# Side-chain swaps in a nanobody against actin-related protein 2/3 complex subunit 5

The target was actin-related protein 2/3 complex subunit 5.

Target sequence: MGLQGLSQPKPLYGSTHGRNMMAALQAALKNPPINTKNQAVKDRAESIVLKVLISFKANDIEKAVQSLDKNGVDLLMKYIYKGFESPSDNSSAVLLQWHEKALAAGGVGSIVRVLTARKTV

Starting nanobody, numbered sequentially along its chain: QWQLVESGGGLVQAGGSLRLSCTASGFTFRFRTMGWYRQTAGNEREWVAFILPLGTTGYADSVKGRFTISRDNAKNTVYLQMNSLKPEDTAVYYCATIKNMFTEDISWGQGTPVTVSS

The predicted pose of the binder on its target:
């Protein structure tokens, strides 16, 4: 970014934003803290994942979803629905795109499984 | 607190039509998957249809081509248009939404009875 030997190069962080967000997403989905009983840890993890999802450009969402295995898509869907609980910012349009791509990658199975599980009251 | 209130059930002859409505409150309707279920006495609730936030729908095989789910986000309302009704469609119909995907909790309405006479 800068001239050789005259200044330090600027961090490439912003210019590789999409690739950095992909890596952040994959890391977050790889080791989810959903097994802990500590609600503060769960809330922080959800906030981090939601921030990552919101930071994606629309053109990168499909590739990100296609890079996930079945368990990753299932967990992604749960975080998307968590984001729908607080839909008051501009993030809602991005979350809806994530939802549509996650369904396409896993079919409707994750939603149908929840809808068709035992329904005795 | 979440509320789902169904209406539009009643008695109808086979071959007839009914439109069920479900009005929602207490959550942001336009971001939620909505569904219809039905239950006959002594049986578990059977899934009938779903509609996703952006309008993608799905139907149980037993109702495909006869039932149509739709939503009106301005009215916080989901509909089930039931055409070519058969006696086996007789049931209490419930509106539902997924409350929490992590715990797989479903929020239910009170139900609206539908009777299809032969």
């Amino acid at each position: 970014m800068g001239l050789q030997g005259l200044s330090q190069p600027k961090p490439l962080y912003g210019s590789t934003h999409g690739r950095n967000m992909m890596a952040a997403l994959q890391a977050a989905l790889k080791n989810p803290p959903i097994n802990t009983k500590n609600q503060a840890v769960k809330d922080r993890a959800e906030s981090i994942v939601l921030k990552v999802l919101i930071s994606f450009k629309a053109n990168d969402i499909e590739k990100a979803v296609q890079s996930l295995d079945k368990n990753g898509v299932d967990l992604l869907m749960k975080y998307i629905y968590k984001g729908f609980e607080s839909p008051s910012d501009n993030s809602s349009a991005v979350l809806l795109q994530w939802h549509e791509k996650a369904l396409a990658a896993g079919g409707v199975g994750s939603i149908v499984r929840v809808l068709t599980a035992r329904k005795t009251v | 607190q979440w509320q789902l209130v169904e209406s539009g059930g009643g008695l109808v002859q086979a071959g007839g039509s009914l439109r069920l409505s479900c009005t929602a409150s207490g959550f942001t309707f336009r971001f939620r998957t909505m569904g219809w279920y039905r239950q006959t006495a002594g049986n578990e609730r059977e899934w009938v249809a779903f509609i996703l936030p952006l309008g993608t729908t799905g139907y149980a095989d037993s109702v495909k081509g006869r039932f149509t789910i739709s939503r009106d986000n301005a009215k916080n309302t989901v509909y089930l248009q039931m055409n070519s009704l058969k006696p086996e469609d007789t049931a209490v119909y419930y509106c539902a939404t997924i409350k929490n995907m992590f715990t797989e909790d479903i929020s239910w309405g009170q139900g609206t009875p539908v009777t299809v006479s032969s």

All structures and effects described here were computed, and none was confirmed by experiment.

## Step 1: Ile98Trp

In the binder's CDR3, Ile98 rested against the target's Ile111, Val114 and Leu115 and was swapped for tryptophan. The variant underperformed the starting design, the first incumbent, by a wide margin in silico. No reliable binding mode emerged, probably because the indole was too bulky for this aliphatic patch.

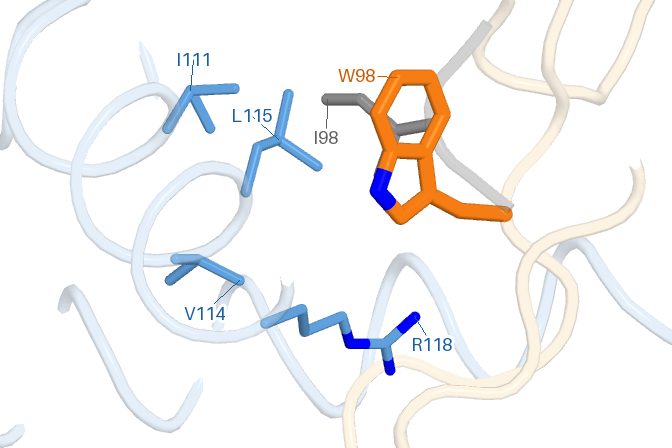
Ile98Trp, with the old side chain in gray, the new one in orange, and target residues Ile111, Val114, Leu115 and Arg118 in blue. These views use one predicted model apiece and draw its polar contacts as dashes; the discussion ignores those that don't recur across predictions.

## Step 2: Pro53Gly, Lys99Glu and Phe102Glu

Binder Pro53 met the target's His99, binder Lys99 grazed its Glu85, and binder Phe102 lay on its Lys78 and Tyr79. With glycine and two glutamates in their places, predicted affinity was far lower. The complex could not be modelled with confidence. Lost aromatic packing, a looser loop and charge repulsion were all possible causes.

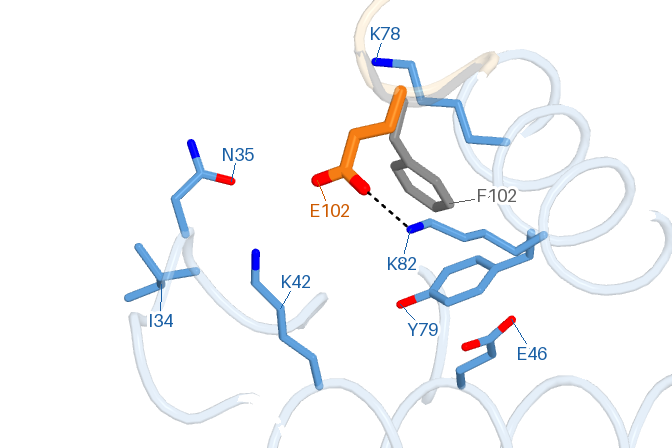
Phe102Glu among target residues including Glu46, Lys78, Tyr79 and Lys82.

## Step 3: Thr33Pro

Proline replaced CDR1 Thr33, which formed a hydrogen bond to target Tyr81. Predicted binding hardly changed, and the incumbent stayed. Proline leaned on the same tyrosine, and small packing gains elsewhere may have offset both the missing bond and a lost contact between binder Leu52 and target His99.

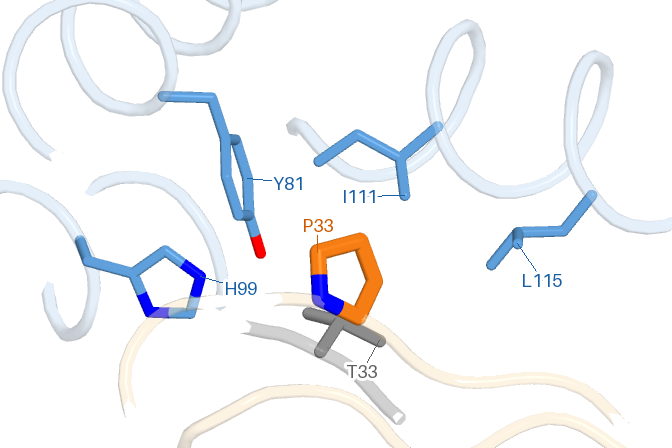
Thr33Pro with target Tyr81, His99, Ile111 and Leu115.

## Step 4: Met101Phe and Ile106Val

Binder Met101 reached the target's Lys78, Tyr81, Ile111 and Val114, the last of which binder Ile106 also touched. Swapping both was predicted to diminish binding sharply. The binder's placement became uncertain. A rigid ring may not fit where flexible methionine did, although the shortening to valine could also have contributed.

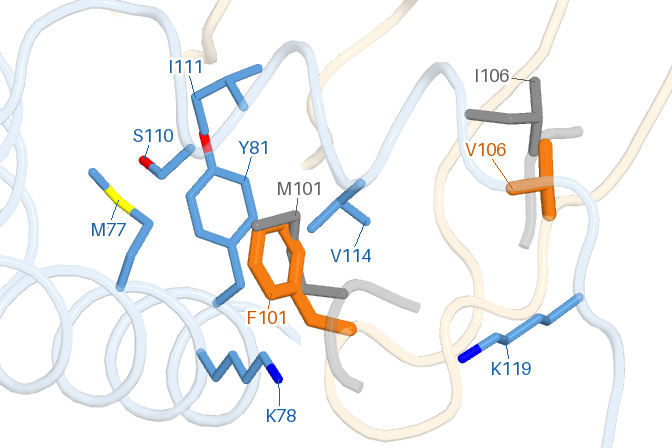
Met101Phe and Ile106Val with target residues including Lys78, Tyr81, Ile111 and Val114.

## Step 5: Thr33Leu, Leu54Lys and Phe102Glu

This step altered the binder's Thr33, bonded to target Tyr81, its Leu54, against target Leu96 and Glu100, and its Phe102, against target Lys78 and Tyr79. In silico, the variant greatly underperformed the incumbent and gave no dependable complex. Sharing Phe102Glu with step 2 made that swap a suspect without isolating it.

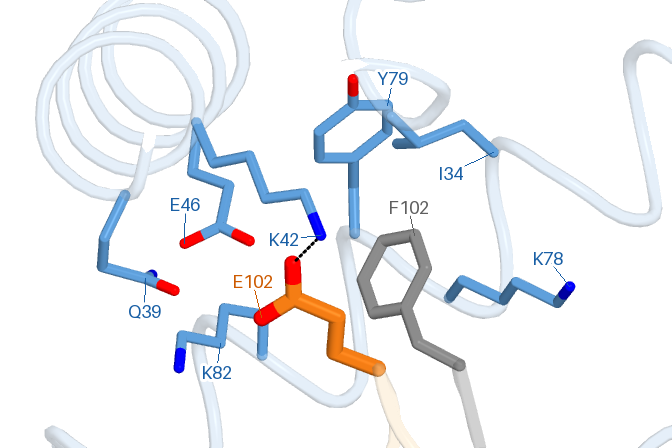
Phe102Glu near target residues including Lys42, Glu46, Lys78 and Tyr79.

## Step 6: Phe31Pro, Phe50Arg and Phe102Tyr

Three binder phenylalanines were swapped. The first covered target Phe84, Pro87, Ser92 and Leu96, the second target Val112 and Leu115, and the third target Lys78 and Tyr79. Predicted affinity was much lower, with no trustworthy arrangement of the chains. A charge against nonpolar side chains and a proline-constrained CDR1 were both plausible liabilities.

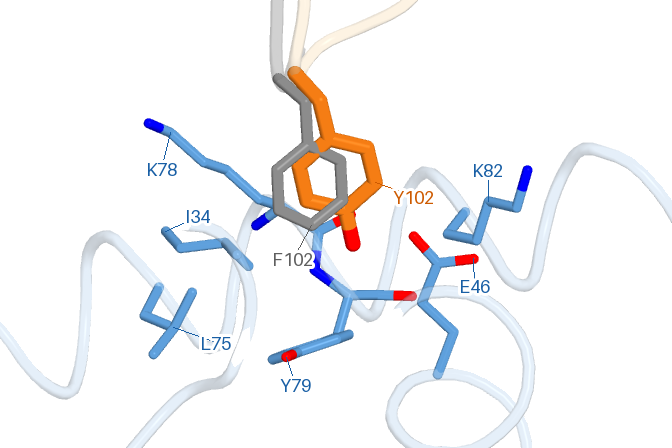
Phe102Tyr, laid onto the earlier design's pose, with target Glu46, Leu75, Lys78 and Tyr79.

## Step 7: Arg32Asn

CDR1 Arg32, which only brushed target Phe84 and Glu85, became asparagine. The swap was predicted to diminish binding. Asparagine found no lasting partner, though binder Glu44 gained a salt bridge to target Arg118. Weaker attraction to target Glu85 may have mattered in this background, but such faint contacts explained little.

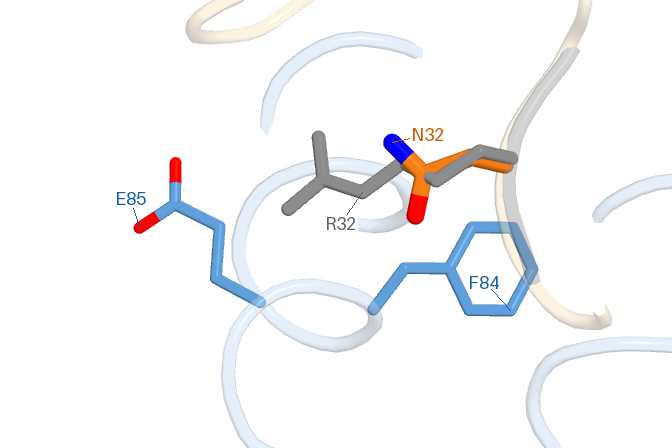
Arg32Asn beside target Phe84 and Glu85.

## Step 8: Phe31Trp, Leu54Phe and Phe102Arg

Larger side chains replaced binder Phe31 and Leu54, which both touched target Leu96, while arginine replaced the ring lying on target Lys78 and Tyr79. The combination underperformed severely in silico. No credible complex was obtained, so crowding around target Leu96 and lost ring packing remained conjectures.

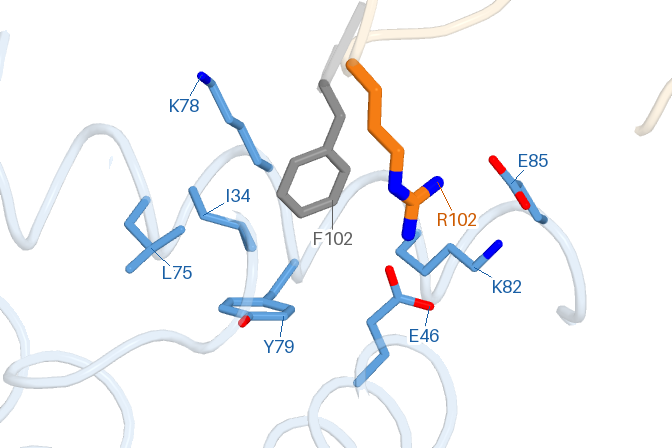
Phe102Arg, superimposed on the earlier design's pose, with target Glu46, Lys78, Tyr79 and Lys82.

## Step 9: Glu104Gly

CDR3 Glu104, in contact with target Val114, was reduced to glycine. Predicted affinity was about the same, and the swap was not kept. Glycine only skimmed target Val114 and Lys119. In possible compensation, binder Glu44 paired with target Arg118 and binder Phe102 reached target Leu75.

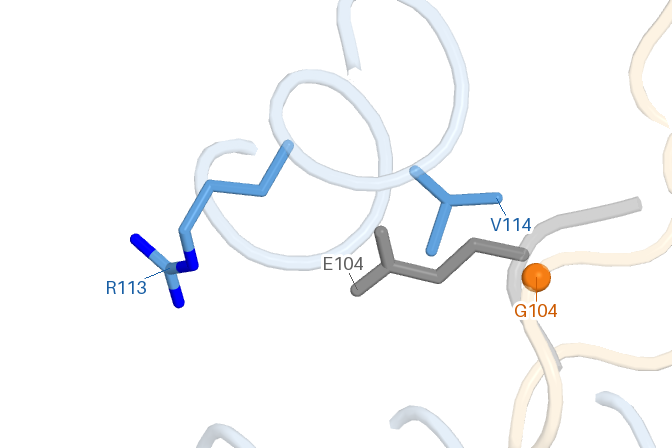
Glu104Gly with target Arg113 and Val114.

## Step 10: Phe102Trp

Binder Phe102, seated on target Lys78 and Tyr79, was enlarged to tryptophan. This variant underperformed the incumbent in silico. Yet the indole kept both partners, reached the target's Pro32, Ile34 and Leu75, and formed a hydrogen bond to its Glu46. The contacts did not explain the loss, a reminder that a wider footprint need not be a better fit.

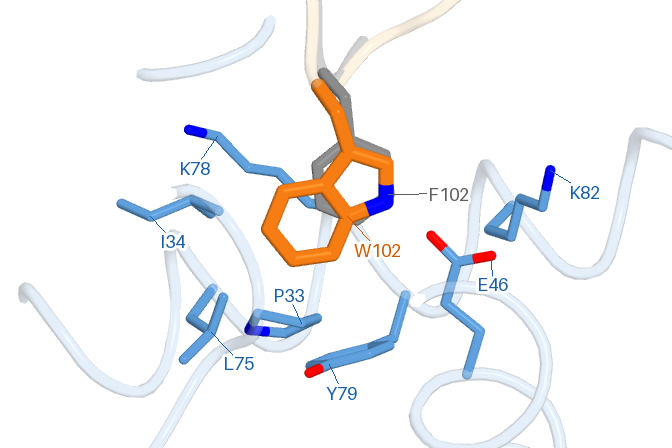
Phe102Trp with target residues including Ile34, Glu46, Leu75, Lys78 and Tyr79.

## Step 11: Pro53Gln and Thr56Tyr

In CDR2, Pro53 touched target His99, whereas Thr56 had no consistent partner. Swapping them left predicted binding essentially level, so the starting design remained the incumbent. Glutamine formed hydrogen bonds to target Tyr81 and His99, and tyrosine met target Val108. The cost of burying polar groups or losing proline's rigidity may have cancelled these gains.

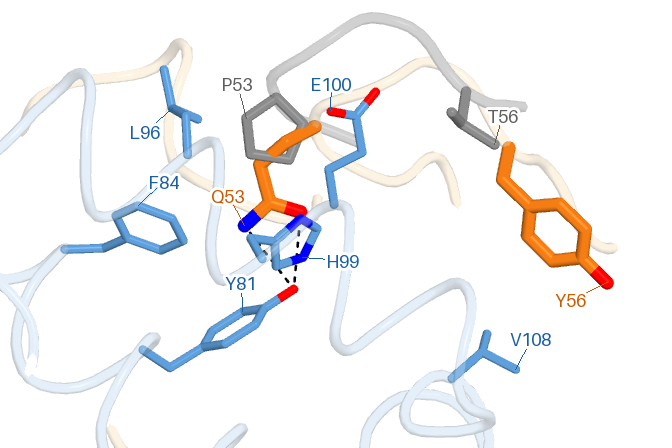
Pro53Gln and Thr56Tyr with target residues including Tyr81, His99 and Val108.

## Step 12: Lys99Arg and Asn100Ser

Binder Lys99 made glancing contact with target Glu85, and its neighbour Asn100 made no stable contact. The paired swaps were predicted to boost binding, and the variant became the incumbent. Both new residues merely grazed target Glu85, while binder Phe102 gained target Leu75. A subtle repositioning of CDR3 was possible, but neither swap could be credited alone.

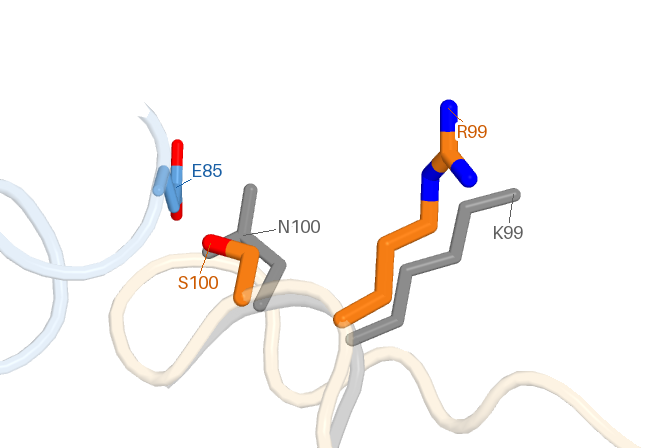
Lys99Arg and Asn100Ser beside target Glu85.

## Step 13: Arg32Ser, Leu54Arg and Ser100Asn

The incumbent's Arg32 lay against target Glu85, its Leu54 against target Leu96, and its Ser100 just within reach of target Glu85. Predicted affinity was higher after the three swaps, and all were carried forward. Binder Arg54 kept the leucine contact and added a salt bridge to target Glu100, while binder Ile98 gained target Tyr81. Arginine's long stem and charged tip plausibly suited this mixed surface, perhaps outweighing any cost at binder position 32, though its effect was not isolated.

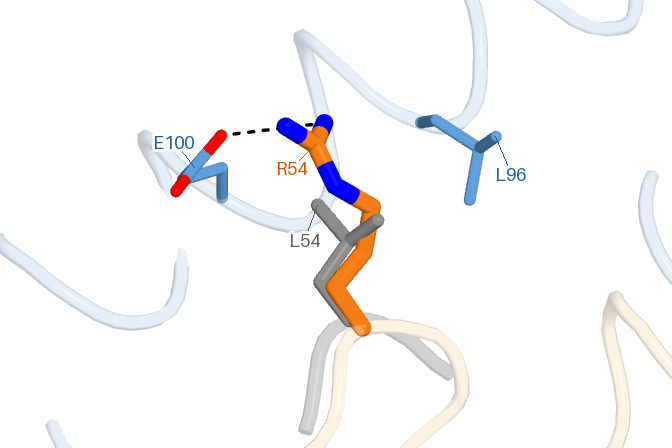
Leu54Arg with target Leu96 and Glu100.

## Step 14: Phe31Leu

Leucine replaced CDR1 Phe31 on the patch formed by target Phe84, Pro87, Ser92 and Leu96. The variant outperformed the incumbent in silico and took its place. Leucine touched the same residues, so the contacts gave no explanation. A smaller hydrophobic side chain may simply have settled there more easily.

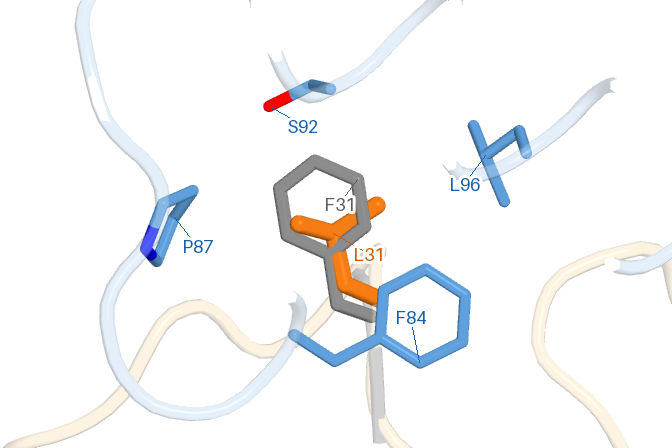
Phe31Leu with target Phe84, Pro87, Ser92 and Leu96.

## Step 15: Arg30Leu

Binder Arg30, hydrogen-bonded to target Ser92, became leucine. Predicted affinity barely moved, and arginine was retained. Leucine held no persistent contact, but the binder's Arg99 formed a salt bridge to target Glu85, its Met101 reached target Met77, and its Phe102 reached target Ile34. The original bond thus appeared dispensable or readily compensated.

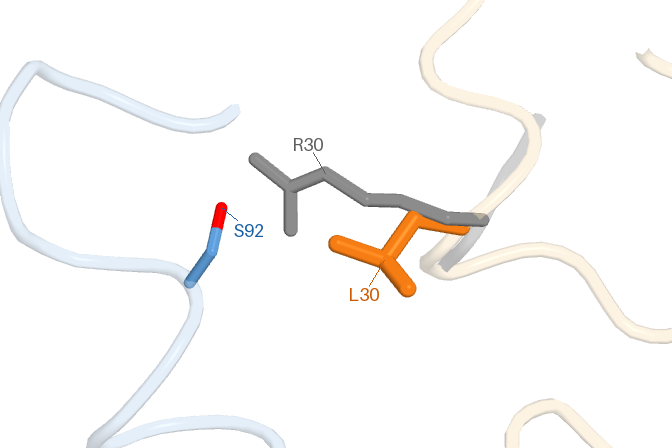
Arg30Leu beside target Ser92.

## Step 16: Ile98Tyr

Binder Ile98, by then resting on target Tyr81 and Leu115, was swapped for tyrosine. The change was predicted to diminish binding greatly, and the binder could not be placed reliably. Together with step 1, this suggested a space that accepted a compact aliphatic side chain but not a large ring.

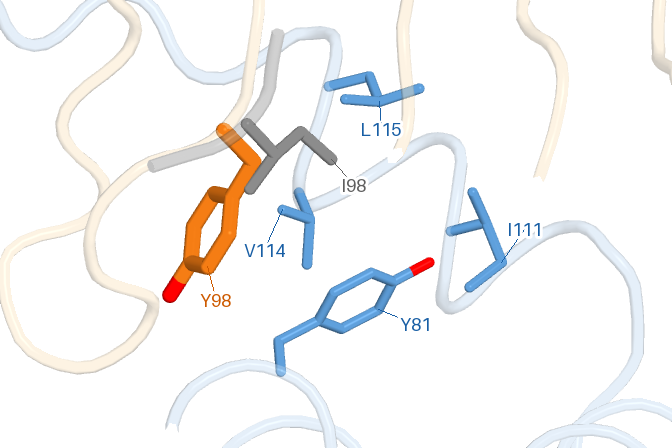
Ile98Tyr with target Tyr81, Ile111, Val114 and Leu115.

## Step 17: Leu31Phe, Arg54Gly and Glu104Gly

The binder's Leu31 occupied the patch around target Phe84, its Arg54 lay against target Glu100, and its Glu104 touched target Val114 and formed a salt bridge to target Arg118. With all three swapped, predicted affinity was lower. Phenylalanine kept leucine's partners, but the glycines made little or no contact, and binder Ile98 lost target Tyr81. Reversing step 14 probably contributed, and removing the charged side chains may have added to the loss.

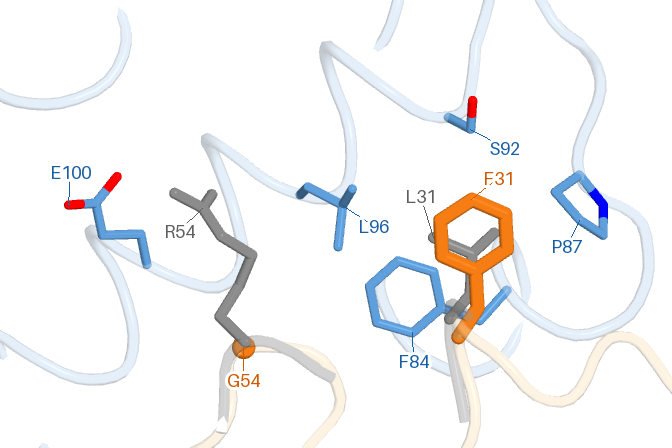
Leu31Phe and Arg54Gly with target Phe84, Pro87, Ser92, Leu96 and Glu100.

## Step 18: Leu31Lys and Phe102Met

Lysine replaced binder Leu31 beside target Phe84 and Leu96. Methionine replaced binder Phe102, which spanned target Glu46, Leu75, Lys78 and Tyr79. The pair underperformed the incumbent heavily in silico, leaving the binding mode unresolved. A charge on a largely nonpolar patch, the loss of a flat ring, or both could have been responsible.

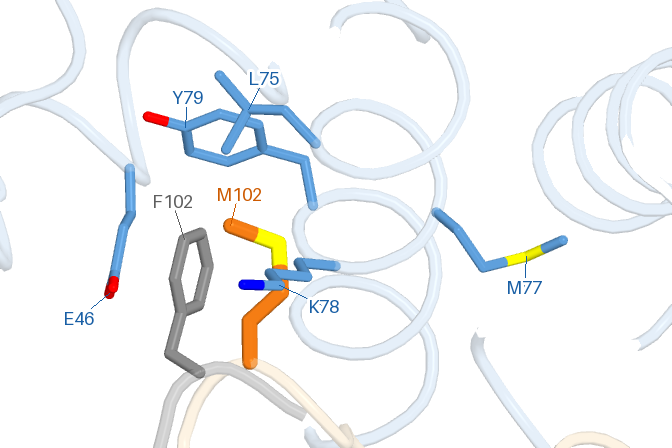
Phe102Met, laid onto the earlier design's pose, with target Glu46, Leu75, Lys78 and Tyr79.

## Step 19: Arg30Ser, Thr56Leu and Phe102Asp

Before these swaps, the binder's Arg30 bonded to target Ser92, its Thr56 brushed target Val108, and its Phe102 covered target Glu46, Leu75, Lys78 and Tyr79. Predicted affinity was far lower, and no convincing complex formed. Since binder positions 30 and 56 had tolerated other swaps, the likeliest cause was aspartate, which would remove ring packing and bring a negative charge near target Glu46.

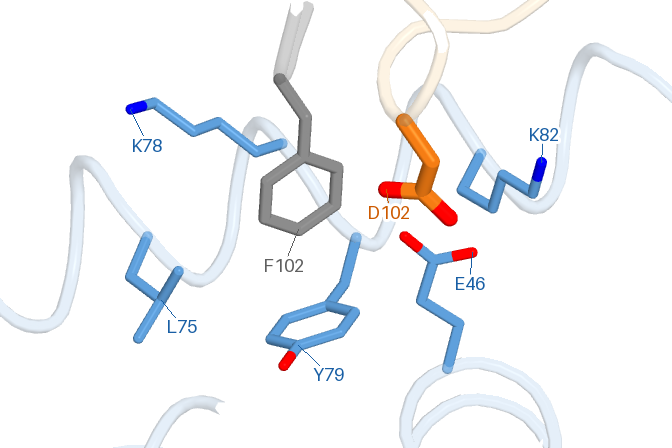
Phe102Asp, superimposed on the earlier design's pose, with target Glu46, Leu75, Lys78 and Tyr79.

## Phe31Leu, Arg32Ser, Leu54Arg and Lys99Arg in combination

The best design was the incumbent from step 14, which far outperformed the start in silico and had a confidently modelled interface. It carried these four swaps, binder position 100 having returned to asparagine.

Final sequence: QWQLVESGGGLVQAGGSLRLSCTASGFTFRLSTMGWYRQTAGNEREWVAFILPRGTTGYADSVKGRFTISRDNAKNTVYLQMNSLKPEDTAVYYCATIRNMFTEDISWGQGTPVTVSS

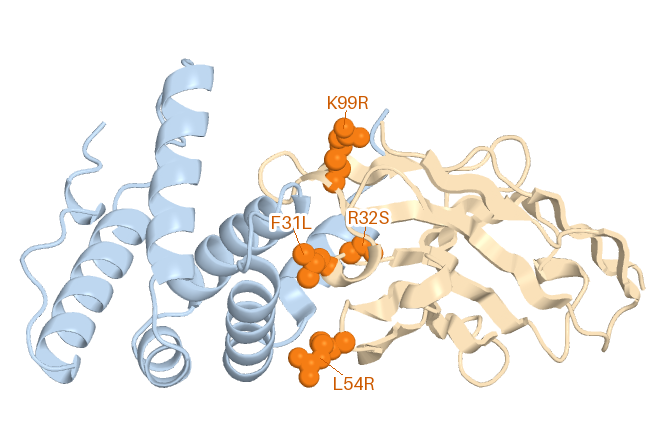
The whole final complex, with the target in pale blue, the binder in pale orange, and side chains that differ from the start as orange spheres.

The predictions favored a closely fitted hydrophobic face against the target's helices. In CDR3, the binder's Ile98 lay on target Tyr81 and Leu115, its Met101 among target Lys78, Tyr81, Ile111 and Val114, and its Phe102 across target Leu75, Lys78 and Tyr79. These positions appeared to suit a compact aliphatic residue, a flexible nonpolar chain and a plain phenyl ring, respectively. At binder position 31, leucine was preferred to phenylalanine. The binder's Tyr37, Trp47, Phe50 and Leu52 extended the face, although none was tested alone.

Around this core, the favored design placed binder Arg54 by target Glu100 and binder Glu104 by target Arg118, but the evidence for matching charges came from combined swaps. Binder positions 30, 33, 53 and 56 accepted some changes, and additional contacts did not by themselves raise predicted affinity. The predictions argued against large rings at binder position 98 and against replacing Phe102, since every variant lacking it underperformed in silico. Less certainly, they disfavored a ring at binder position 101 and charged side chains at the nonpolar positions 31 and 50.